# Tuning a minibinder against dihydroneopterin aldolase

The starting design is a helical minibinder of 86 residues, and its target is dihydroneopterin aldolase from Synergistaceae. All structures and binding outcomes described here are computed, not measured.

Target sequence: MLTTMTIKGIHFHAFHGALEVERELGQVLEIELSISYDVDPSSLDKDKMPPIMDASVYDIVQKVVMTTKFKAMEGLALEIARRIMLTYSVAELVSVVIRRRQLFIPGDVQSAEVEITVDREDLGEK

Starting binder sequence: GVADLSEDERDEIVRSIAMIFKAVGENIPRDELRELLEEHEDADSIPDAVANLLDSLKERHPDIELSPRFKQNIPEMVMFKLAQSQ

Computed backbone of the complex, before any changes:
């Protein structure tokens, strides 16, 4: 059975970005992710632990975001997905959205986001 | 109040604002930003002083693009940087 866990609205003030101002002043990054995995329905009885723990996924995201500095948001998103897939062998697909609302664009823009979707084949060379 | 800021804090505010505008292609002299900050030292808070500074900056430089949303974000970014500074 294909199962997807989604965690929405994760916020960190962090220092990722291509611009010096982003690395010096930082900005709030809003992160949303989903993890798709196949689970045997018989493994979901009342006495079985979930295959993936949402609190553990949050801790992975926090550690990556708060201990690294990527110039490209795509690189940050890929590292998050990679660490999740390394921790959970059952994960087949990870989607990561990184949204910024404090943009260095002088016009009236509400937000900019990147979304990546990563499968096991994408990670084969890392 | 804003009048209680140290010289280091004033330098950090000015540097942060200069960096923000540099990121959008505007090179505003730090001396001008410092003068504008001093003109608004009577504001109730640092975010208010920065917002007033930005209004005065737009009056001096009408050709600078400064949308309401861009202007609204600047005080928050400055305040976060000040909170990191020792």
């Amino acid at each position: 059975m294909l199962t997807t866990m989604t965690i929405k609205g994760i916020h960190f003030h962090a220092f990722h970005g291509a611009l010096e101002v982003e690395r010096e002043l930082g900005q709030v990054l809003e992160i949303e992710l989903s993890i798709s995995y196949d689970v045997d329905p018989s493994s979901l009885d009342k006495d079985k632990m979930p295959p993936i723990m949402d609190a553990s996924v949050y801790d992975i995201v926090q550690k990556v975001v708060m201990t690294t500095k990527f110039k490209a948001m795509e690189g940050l998103a890929l590292e998050i997905a990679r660490r999740i897939m390394l921790t959970y062998s059952v994960a087949e697909l990870v989607s990561v959205v990184i949204r910024r609302r404090q943009l260095f664009i002088p016009g009236d823009v509400q937000s900019a986001e990147v979304e990546i979707t990563v499968d096991r084949e994408d990670l084969g060379e890392k | 109040g804003v009048a209680d800021l140290s010289e280091d804090e004033r330098d950090e505010i000015v540097r942060s604002i200069a960096m923000i505008f540099k990121a959008v292609g505007e090179n505003i002299p730090r001396d001008e930003l410092r003068e504008l900050l001093e003109e608004h030292e009577d504001a109730d808070s640092i975010p208010d002083a920065v917002a007033n500074l930005l209004d005065s900056l737009k009056e001096r430089h009408p050709d600078i693009e400064l949308s309401p949303r861009f202007k609204q974000n600047i005080p928050e970014m400055v305040m976060f940087k000040l909170a990191q500074s020792q």

The binder meets the target with helices 1 and 4 and the loop before helix 4. On helix 1, Ser16, Met19, Ile20 and Ala23 lie against the target helix that bears Glu20, Val21, Glu24 and Leu25. Binder Val24, Phe70 and Met77 cover a hydrophobic stretch of target loop, Phe104 to Pro106. Further along that loop, binder Ser67 hydrogen-bonds to the backbone and binder Arg69 pairs with target Asp108. Near the binder's C-terminus, Phe80, Lys81 and Gln84 reach target His13, Glu24 and Phe15, respectively.

Each trial applies a set of swaps to the baseline, the best design so far. Swaps always refer to binder positions.

## Trial 1: M19R, M77F and F80H

As predicted here, M19R with M77F and F80H is a large loss for binding. The variant has no reliable placement, so its new contacts are unknown. In the baseline, the replaced residues rest on the target's helix, Phe104 and His13, respectively. With all these patches altered together, no one swap can be blamed.

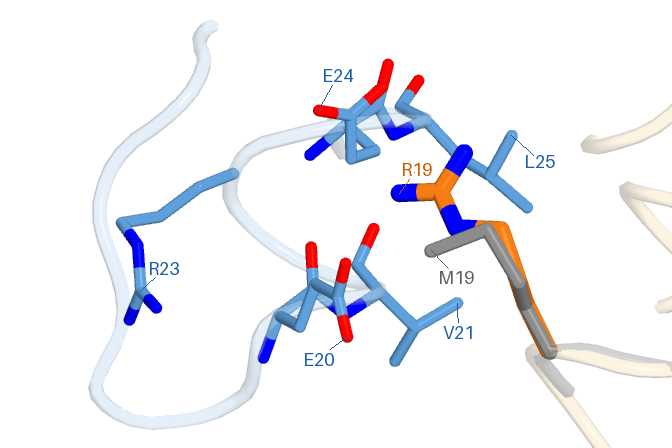
M19R, laid onto the earlier design's pose, with the old side chain gray, the new one orange, and target Glu20, Val21, Arg23, Glu24 and Leu25 blue. Each close-up shows one of several predicted models, with close polar atoms joined by dashes; the text counts only contacts that most of the models share.

## Trial 2: M19R and R69I

M19R with R69I seems to diminish predicted affinity. The binding mode is uncertain, but isoleucine cannot reproduce the salt bridge from binder Arg69 to target Asp108. Arginine at 19 also brings a charge to where methionine touches the nonpolar target Val21. Either change could be costly.

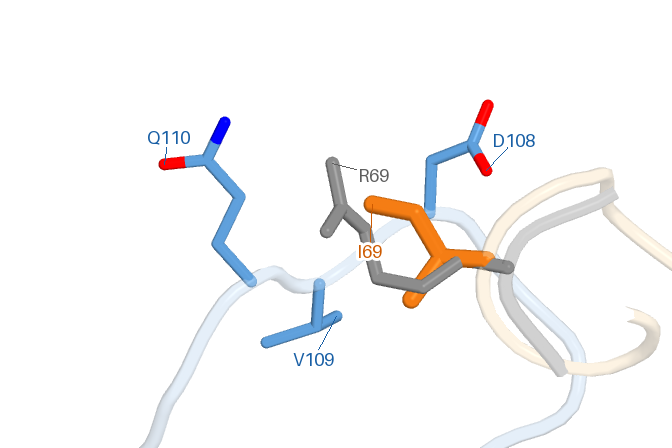
R69I beside target Asp108, Val109 and Gln110.

## Trial 3: M19S and F70Y

Carrying M19S and F70Y, the modelled complex appears far less stable than the baseline, and its geometry is unresolved. Serine is probably too short to cover the target helix as methionine does. Tyrosine adds a hydroxyl to a ring that sits against target Ile105 and Pro106, where it may lack a partner.

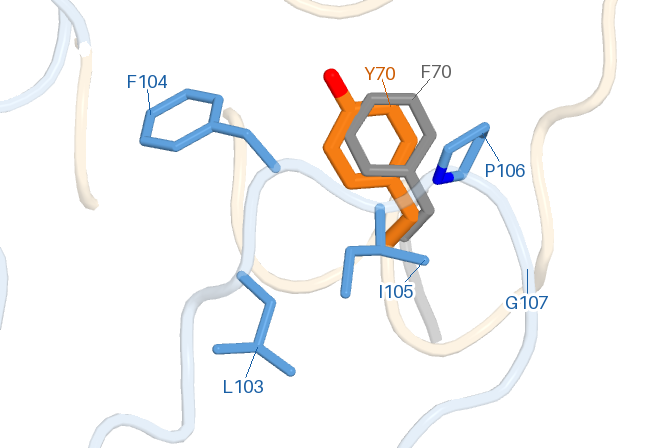
F70Y with the target loop from Leu103 to Gly107.

## Trial 4: L66P and F70L

From what the model says, L66P with F70L likely diminishes binding. No dependable structure shows why. Binder Leu66 only grazes target Pro106, but proline could distort the loop that positions its neighbour Ser67. Leucine at 70 offers less surface than phenylalanine to target Ile105 and Pro106.

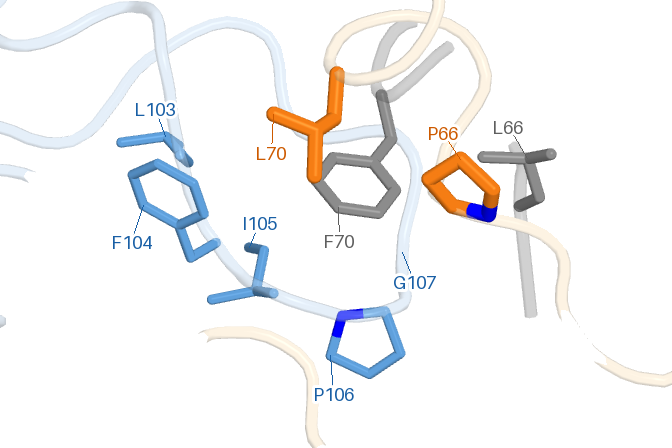
F70L and L66P with target residues Leu103 to Gly107.

## Trial 5: M19L, R69K and F70D

The combination of M19L, R69K and F70D reads as a predicted loss for binding. The binder cannot be placed with confidence. Leucine keeps position 19 hydrophobic and lysine keeps 69 positive, whereas aspartate puts a charge where a ring covered target Ile105 and Pro106. F70D is the natural suspect, although it is not tested alone.

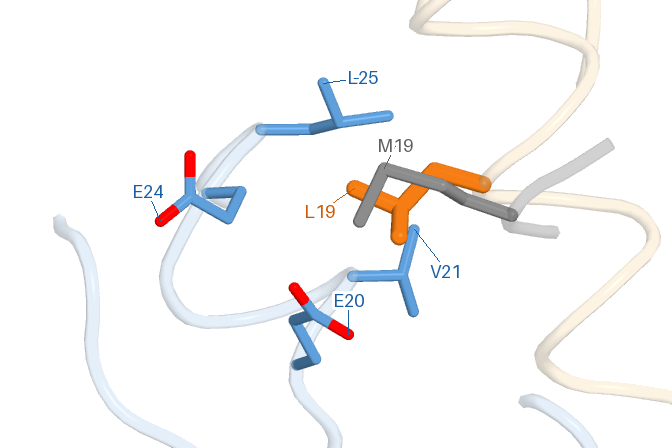
M19L beside target Glu20, Val21, Glu24 and Leu25.

## Trial 6: E12V and L66M

E12V with L66M seems to enhance predicted affinity. The contacts do not explain the gain. Binder position 12 makes no lasting contact with either side chain, and Met66 brushes target Pro106 as lightly as leucine did. The salt bridge from binder Arg15 to target Glu24 even disappears. Both swaps enter the baseline.

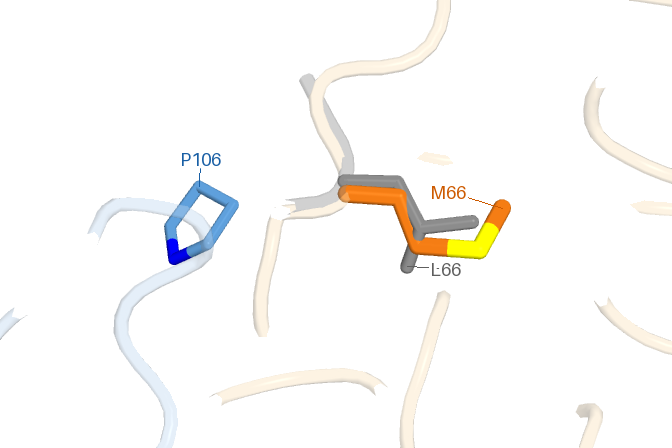
L66M near target Pro106.

## Trial 7: M19K and K81N

With M19K and K81N, the computed complex appears much less stable than the baseline. Binder Met19 spreads across target Glu20, Val21, Glu24 and Leu25, whereas lysine offers only a salt bridge to Glu24. At binder position 81, a hydrogen bond to the target Glu24 backbone gives way to packing against Leu25. The new ion pair may be poor compensation for what is lost.

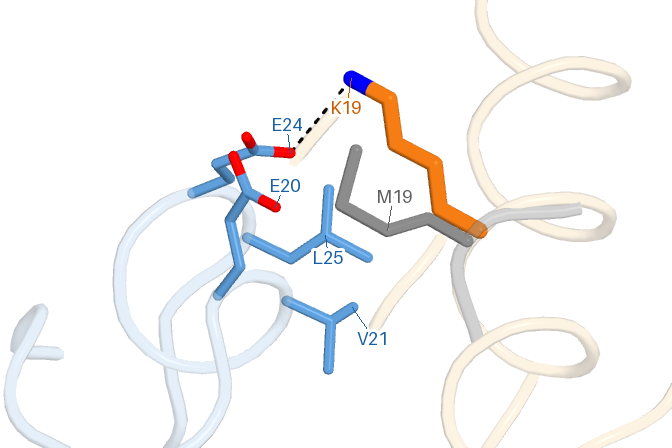
M19K with target Glu20, Val21, Glu24 and Leu25.

## Trial 8: I20Y and K81A

According to the model, I20Y with K81A likely weakens binding. Binder Tyr20 keeps contact with target Phe104 and hydrogen-bonds to the backbone of target Leu103, but gives up target Leu25. Binder Ala81 cannot supply lysine's hydrogen bond to target Glu24 and hardly reaches Leu25. Elsewhere, binder Asn73 loses its bond to the target Arg101 backbone, and binder Met77 leaves target Gln102. These losses apparently outweigh the added bond.

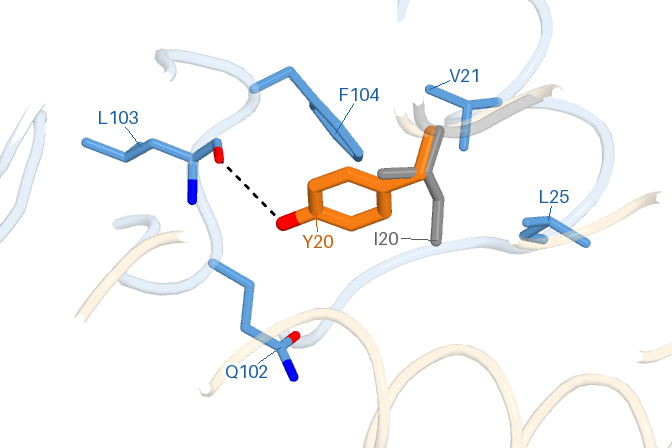
I20Y among target Val21, Leu25, Gln102, Leu103 and Phe104.

## Trial 9: A23Y and K81F

A23Y with K81F amounts to a large predicted loss for binding, and no clear arrangement emerges. The small binder Ala23 fits against target Val21 and Phe104, where tyrosine may find too little room. Phenylalanine at 81 has no side-chain donor for the backbone of target Glu24.

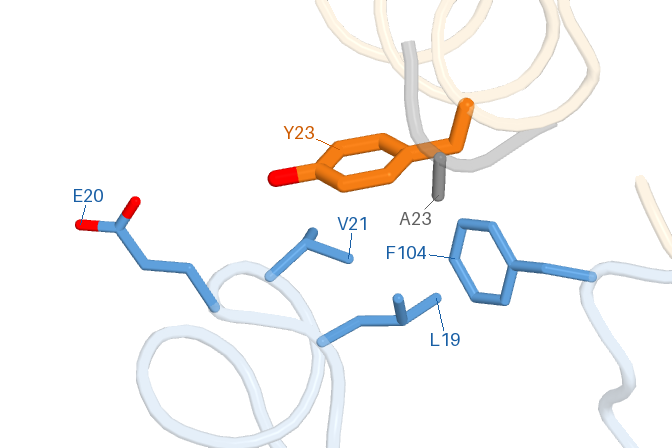
A23Y with target Leu19, Glu20, Val21 and Phe104.

## Trial 10: I20A and Q84A

I20A with Q84A seems to diminish computed affinity sharply, leaving the binder's position uncertain. In the baseline, binder Ile20 spans target Leu25 and Phe104, while binder Gln84 only skims target Phe15. Removing the hydrophobic bulk at 20 is therefore the more plausible cause.

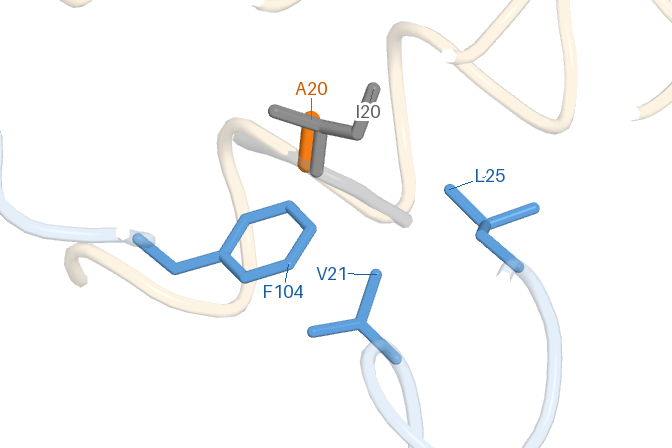
I20A with target Val21, Leu25 and Phe104.

## Trial 11: S16A, A23M and F80Q

Carrying S16A, A23M and F80Q, the predicted complex appears far less stable than the baseline. Only the old contacts can be trusted. The swaps remove a hydroxyl beside target Leu25, add bulk against target Val21 and Phe104, and take an aromatic ring away from target His13. Crowding and lost packing may both contribute.

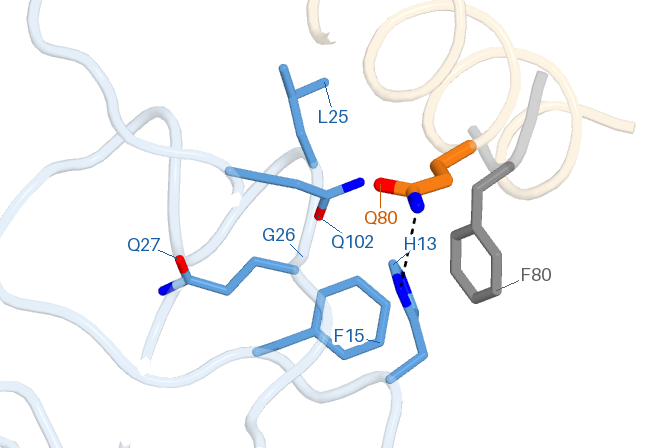
F80Q with nearby target residues, including His13, Phe15 and Gln102.

## Trial 12: K81M and Q84N

The model suggests that K81M with Q84N likely diminishes binding. Binder Met81 leans on target Leu25 but forfeits the hydrogen bond to the Glu24 backbone. The shorter binder Asn84 loses even the light touch on target Phe15, and the bond from binder Asn73 to target Arg101 also goes. Hydrophobic contact alone may be insufficient at position 81.

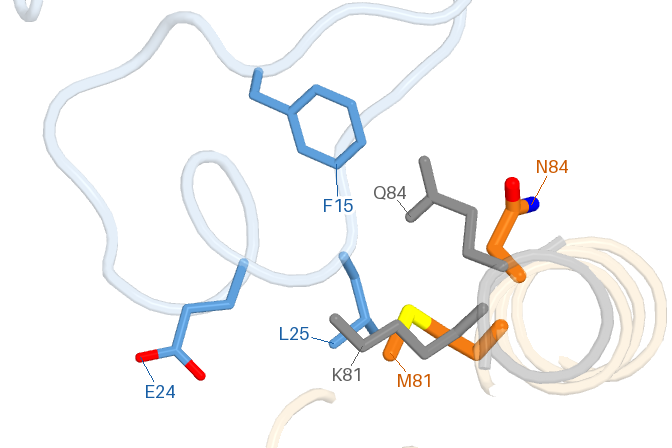
K81M and Q84N beside target Phe15, Glu24 and Leu25.

## Trial 13: S16Y, M19L and A23F

Taken together, S16Y, M19L and A23F are a heavy loss for predicted binding. The resulting placement is too uncertain to interpret. Aromatic rings replace small residues facing target Leu25, Val21 and Phe104, and branched leucine replaces the flexible methionine between them. The added bulk could hold binder helix 1 away from the target.

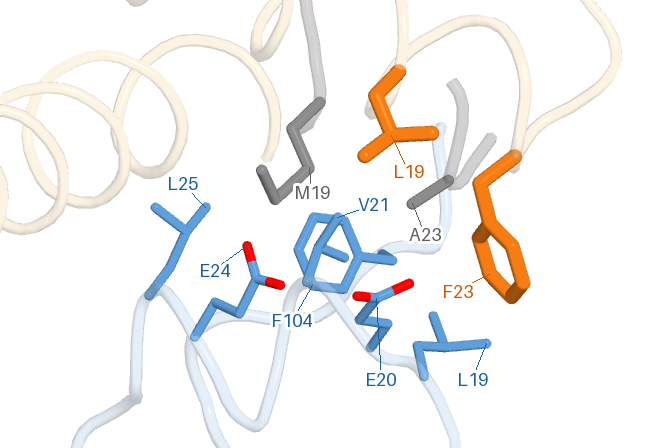
M19L and A23F with target Leu19, Glu20, Val21, Glu24, Leu25 and Phe104.

## Trial 14: M77Y and F80E

M77Y with F80E seems to reduce modelled affinity greatly, and no convincing binding mode remains. Binder Met77 nestles among target Leu25, Gln102 and Phe104, a space that may not accept a rigid ring. The phenylalanine in trial 1 is consistent with that idea, but both trials also replace binder Phe80, the partner of target His13.

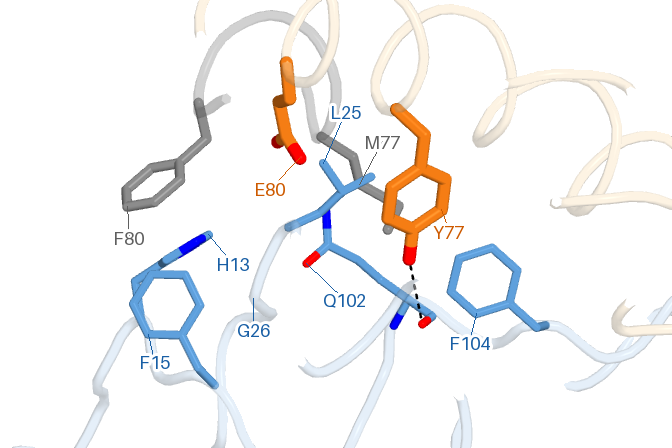
M77Y and F80E with target His13, Phe15, Leu25, Gly26, Gln102 and Phe104.

## Trial 15: M19K and F70W

With M19K and F70W, the modelled complex appears less stable than the baseline. Binder Lys19 confines itself to target Glu24, through packing and a salt bridge. Binder Trp70 retains target Ile105 and Pro106, adds Phe104, and hydrogen-bonds to the Leu103 backbone.

The surroundings adjust. Binder Ser67 trades a hydrogen bond to target Pro106 for packing, and binder Ala23 and Val24 lose target Phe104 and Pro106, respectively. Binder Pro68 now meets target Asp108, and binder Arg69 bonds to the target Val109 backbone. Whether tryptophan helps or harms cannot be separated from the effect of M19K.

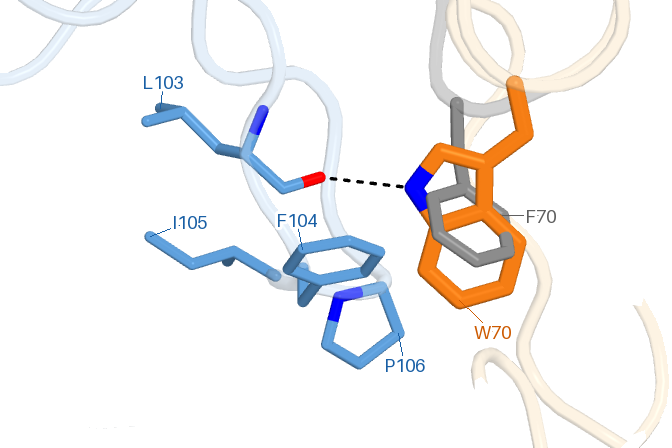
F70W beside target Leu103, Phe104, Ile105 and Pro106.

## Trial 16: V50I, M77I and K81N

From what the model says, V50I with M77I and K81N likely enhances binding by a wide margin. Binder Ile77 keeps methionine's contacts with target Leu25, Gln102 and Phe104, perhaps with less flexibility to lose on binding. Binder Asn81 rests against target Leu25 and hydrogen-bonds to its backbone, replacing lysine's bond to Glu24. Position 50 has no persistent target contact before or after, and binder Ala23 loses target Phe104.

The credit belongs to the set, especially since K81N also appears in trial 7, where it forms no such bond. All three swaps join the baseline.

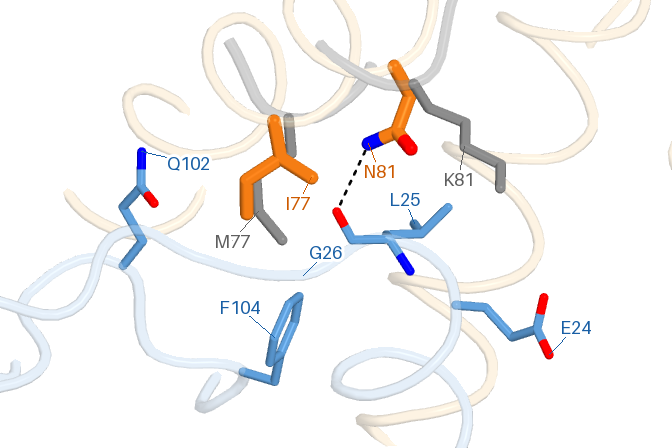
M77I and K81N with target Glu24, Leu25, Gly26, Gln102 and Phe104.

## Trial 17: M19K and A83E

M19K with A83E comes out as a predicted loss for binding. Binder Lys19 forms a salt bridge with target Glu24 and still touches Leu25, but abandons Glu20 and Val21. Position 83 does not steadily engage the target in either form. Although A83E could act indirectly, this is the clearest sign that broad packing at 19 matters more than charge pairing.

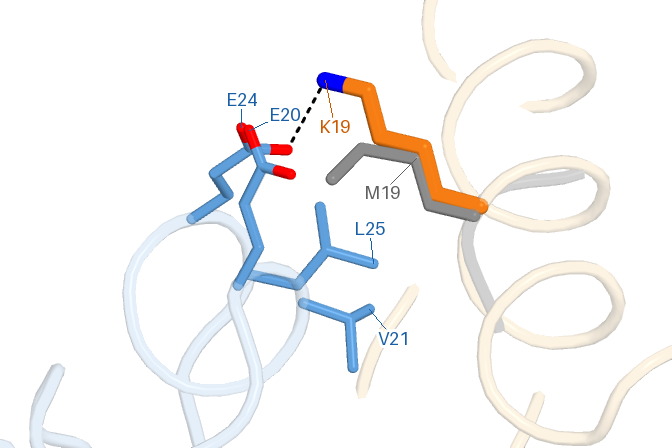
M19K against target Glu20, Val21, Glu24 and Leu25.

## Trial 18: S67R and R69V

S67R with R69V seems to diminish predicted affinity severely. Binder Ser67 hydrogen-bonds to the backbone of target Pro106 and Gly107, whereas arginine merely grazes Gly107 and Asp108. Valine at 69 loses the salt bridge to target Asp108 and the packing against Val109 and Gln110.

Binder Val24 and Glu65 also release target Pro106, and binder Phe70 leaves target Ile105. New contacts from binder Ala23 to target Phe104 and from binder Phe80 to target Phe15 apparently cannot offset this loosening of the loop.

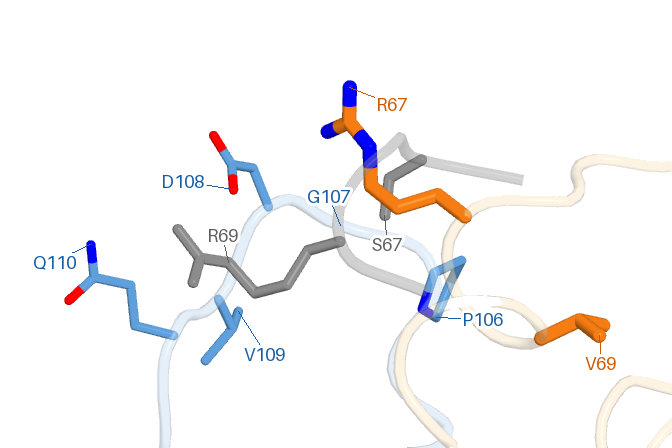
S67R and R69V along the target loop from Pro106 to Gln110.

## Trial 19: P75V and Q84R

Carrying P75V and Q84R, the computed complex appears more stable than the baseline. Binder Gln84 has no lasting contact in this baseline, but the longer arginine lies against target Phe15 and hydrogen-bonds to the Glu24 backbone. Position 75 stays out of steady contact, although removing proline may regularize helix 4. Target Phe104 gains binder Phe70 and loses binder Val24, while binder Asn73 drops its bond to target Arg101. Either swap could account for the gain, and both are kept.

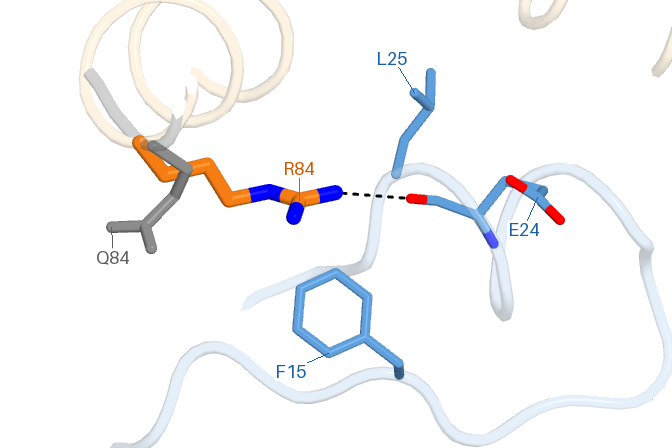
Q84R beside target Phe15, Glu24 and Leu25.

## The resulting design

The best design carries E12V, V50I, L66M, P75V, M77I, K81N and Q84R. It is predicted to bind far better than the start. Its interface is modelled with confidence and once again includes the salt bridge from binder Arg15 to target Glu24.

Final binder sequence: GVADLSEDERDVIVRSIAMIFKAVGENIPRDELRELLEEHEDADSIPDAIANLLDSLKERHPDIEMSPRFKQNIVEIVMFNLARSQ

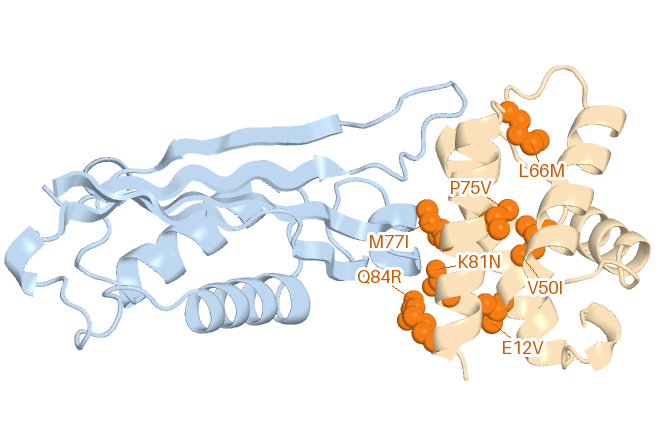
The whole final complex, with the target pale blue, the binder pale orange, and side chains that differ from the start as orange spheres.

## What this target wants from a binder

Because every trial combines swaps, preferences at single positions remain inferences. The predictions favor hydrophobic cover over target Val21, Leu25 and Phe104 to Pro106. On the binder, that means flexible methionine at 19, aliphatic side chains such as isoleucine at 20 and 77, a small residue at 23, and phenylalanine at 70. Another phenylalanine, at 80, suits target His13.

Around this core, they favor polar groups that reach the target backbone: binder Ser67 to target Pro106 and Gly107, binder Asn81 to target Leu25, and binder Arg84 to target Glu24. Binder Arg69 supplies the positive partner for target Asp108.

The predictions argue against trading packing for charge at binder position 19, shrinking 20, enlarging 23, placing a ring at 77, or making 80 polar. They also disfavor side chains that give up the hydrogen bonds at 67 and 81 or the salt bridge at 69.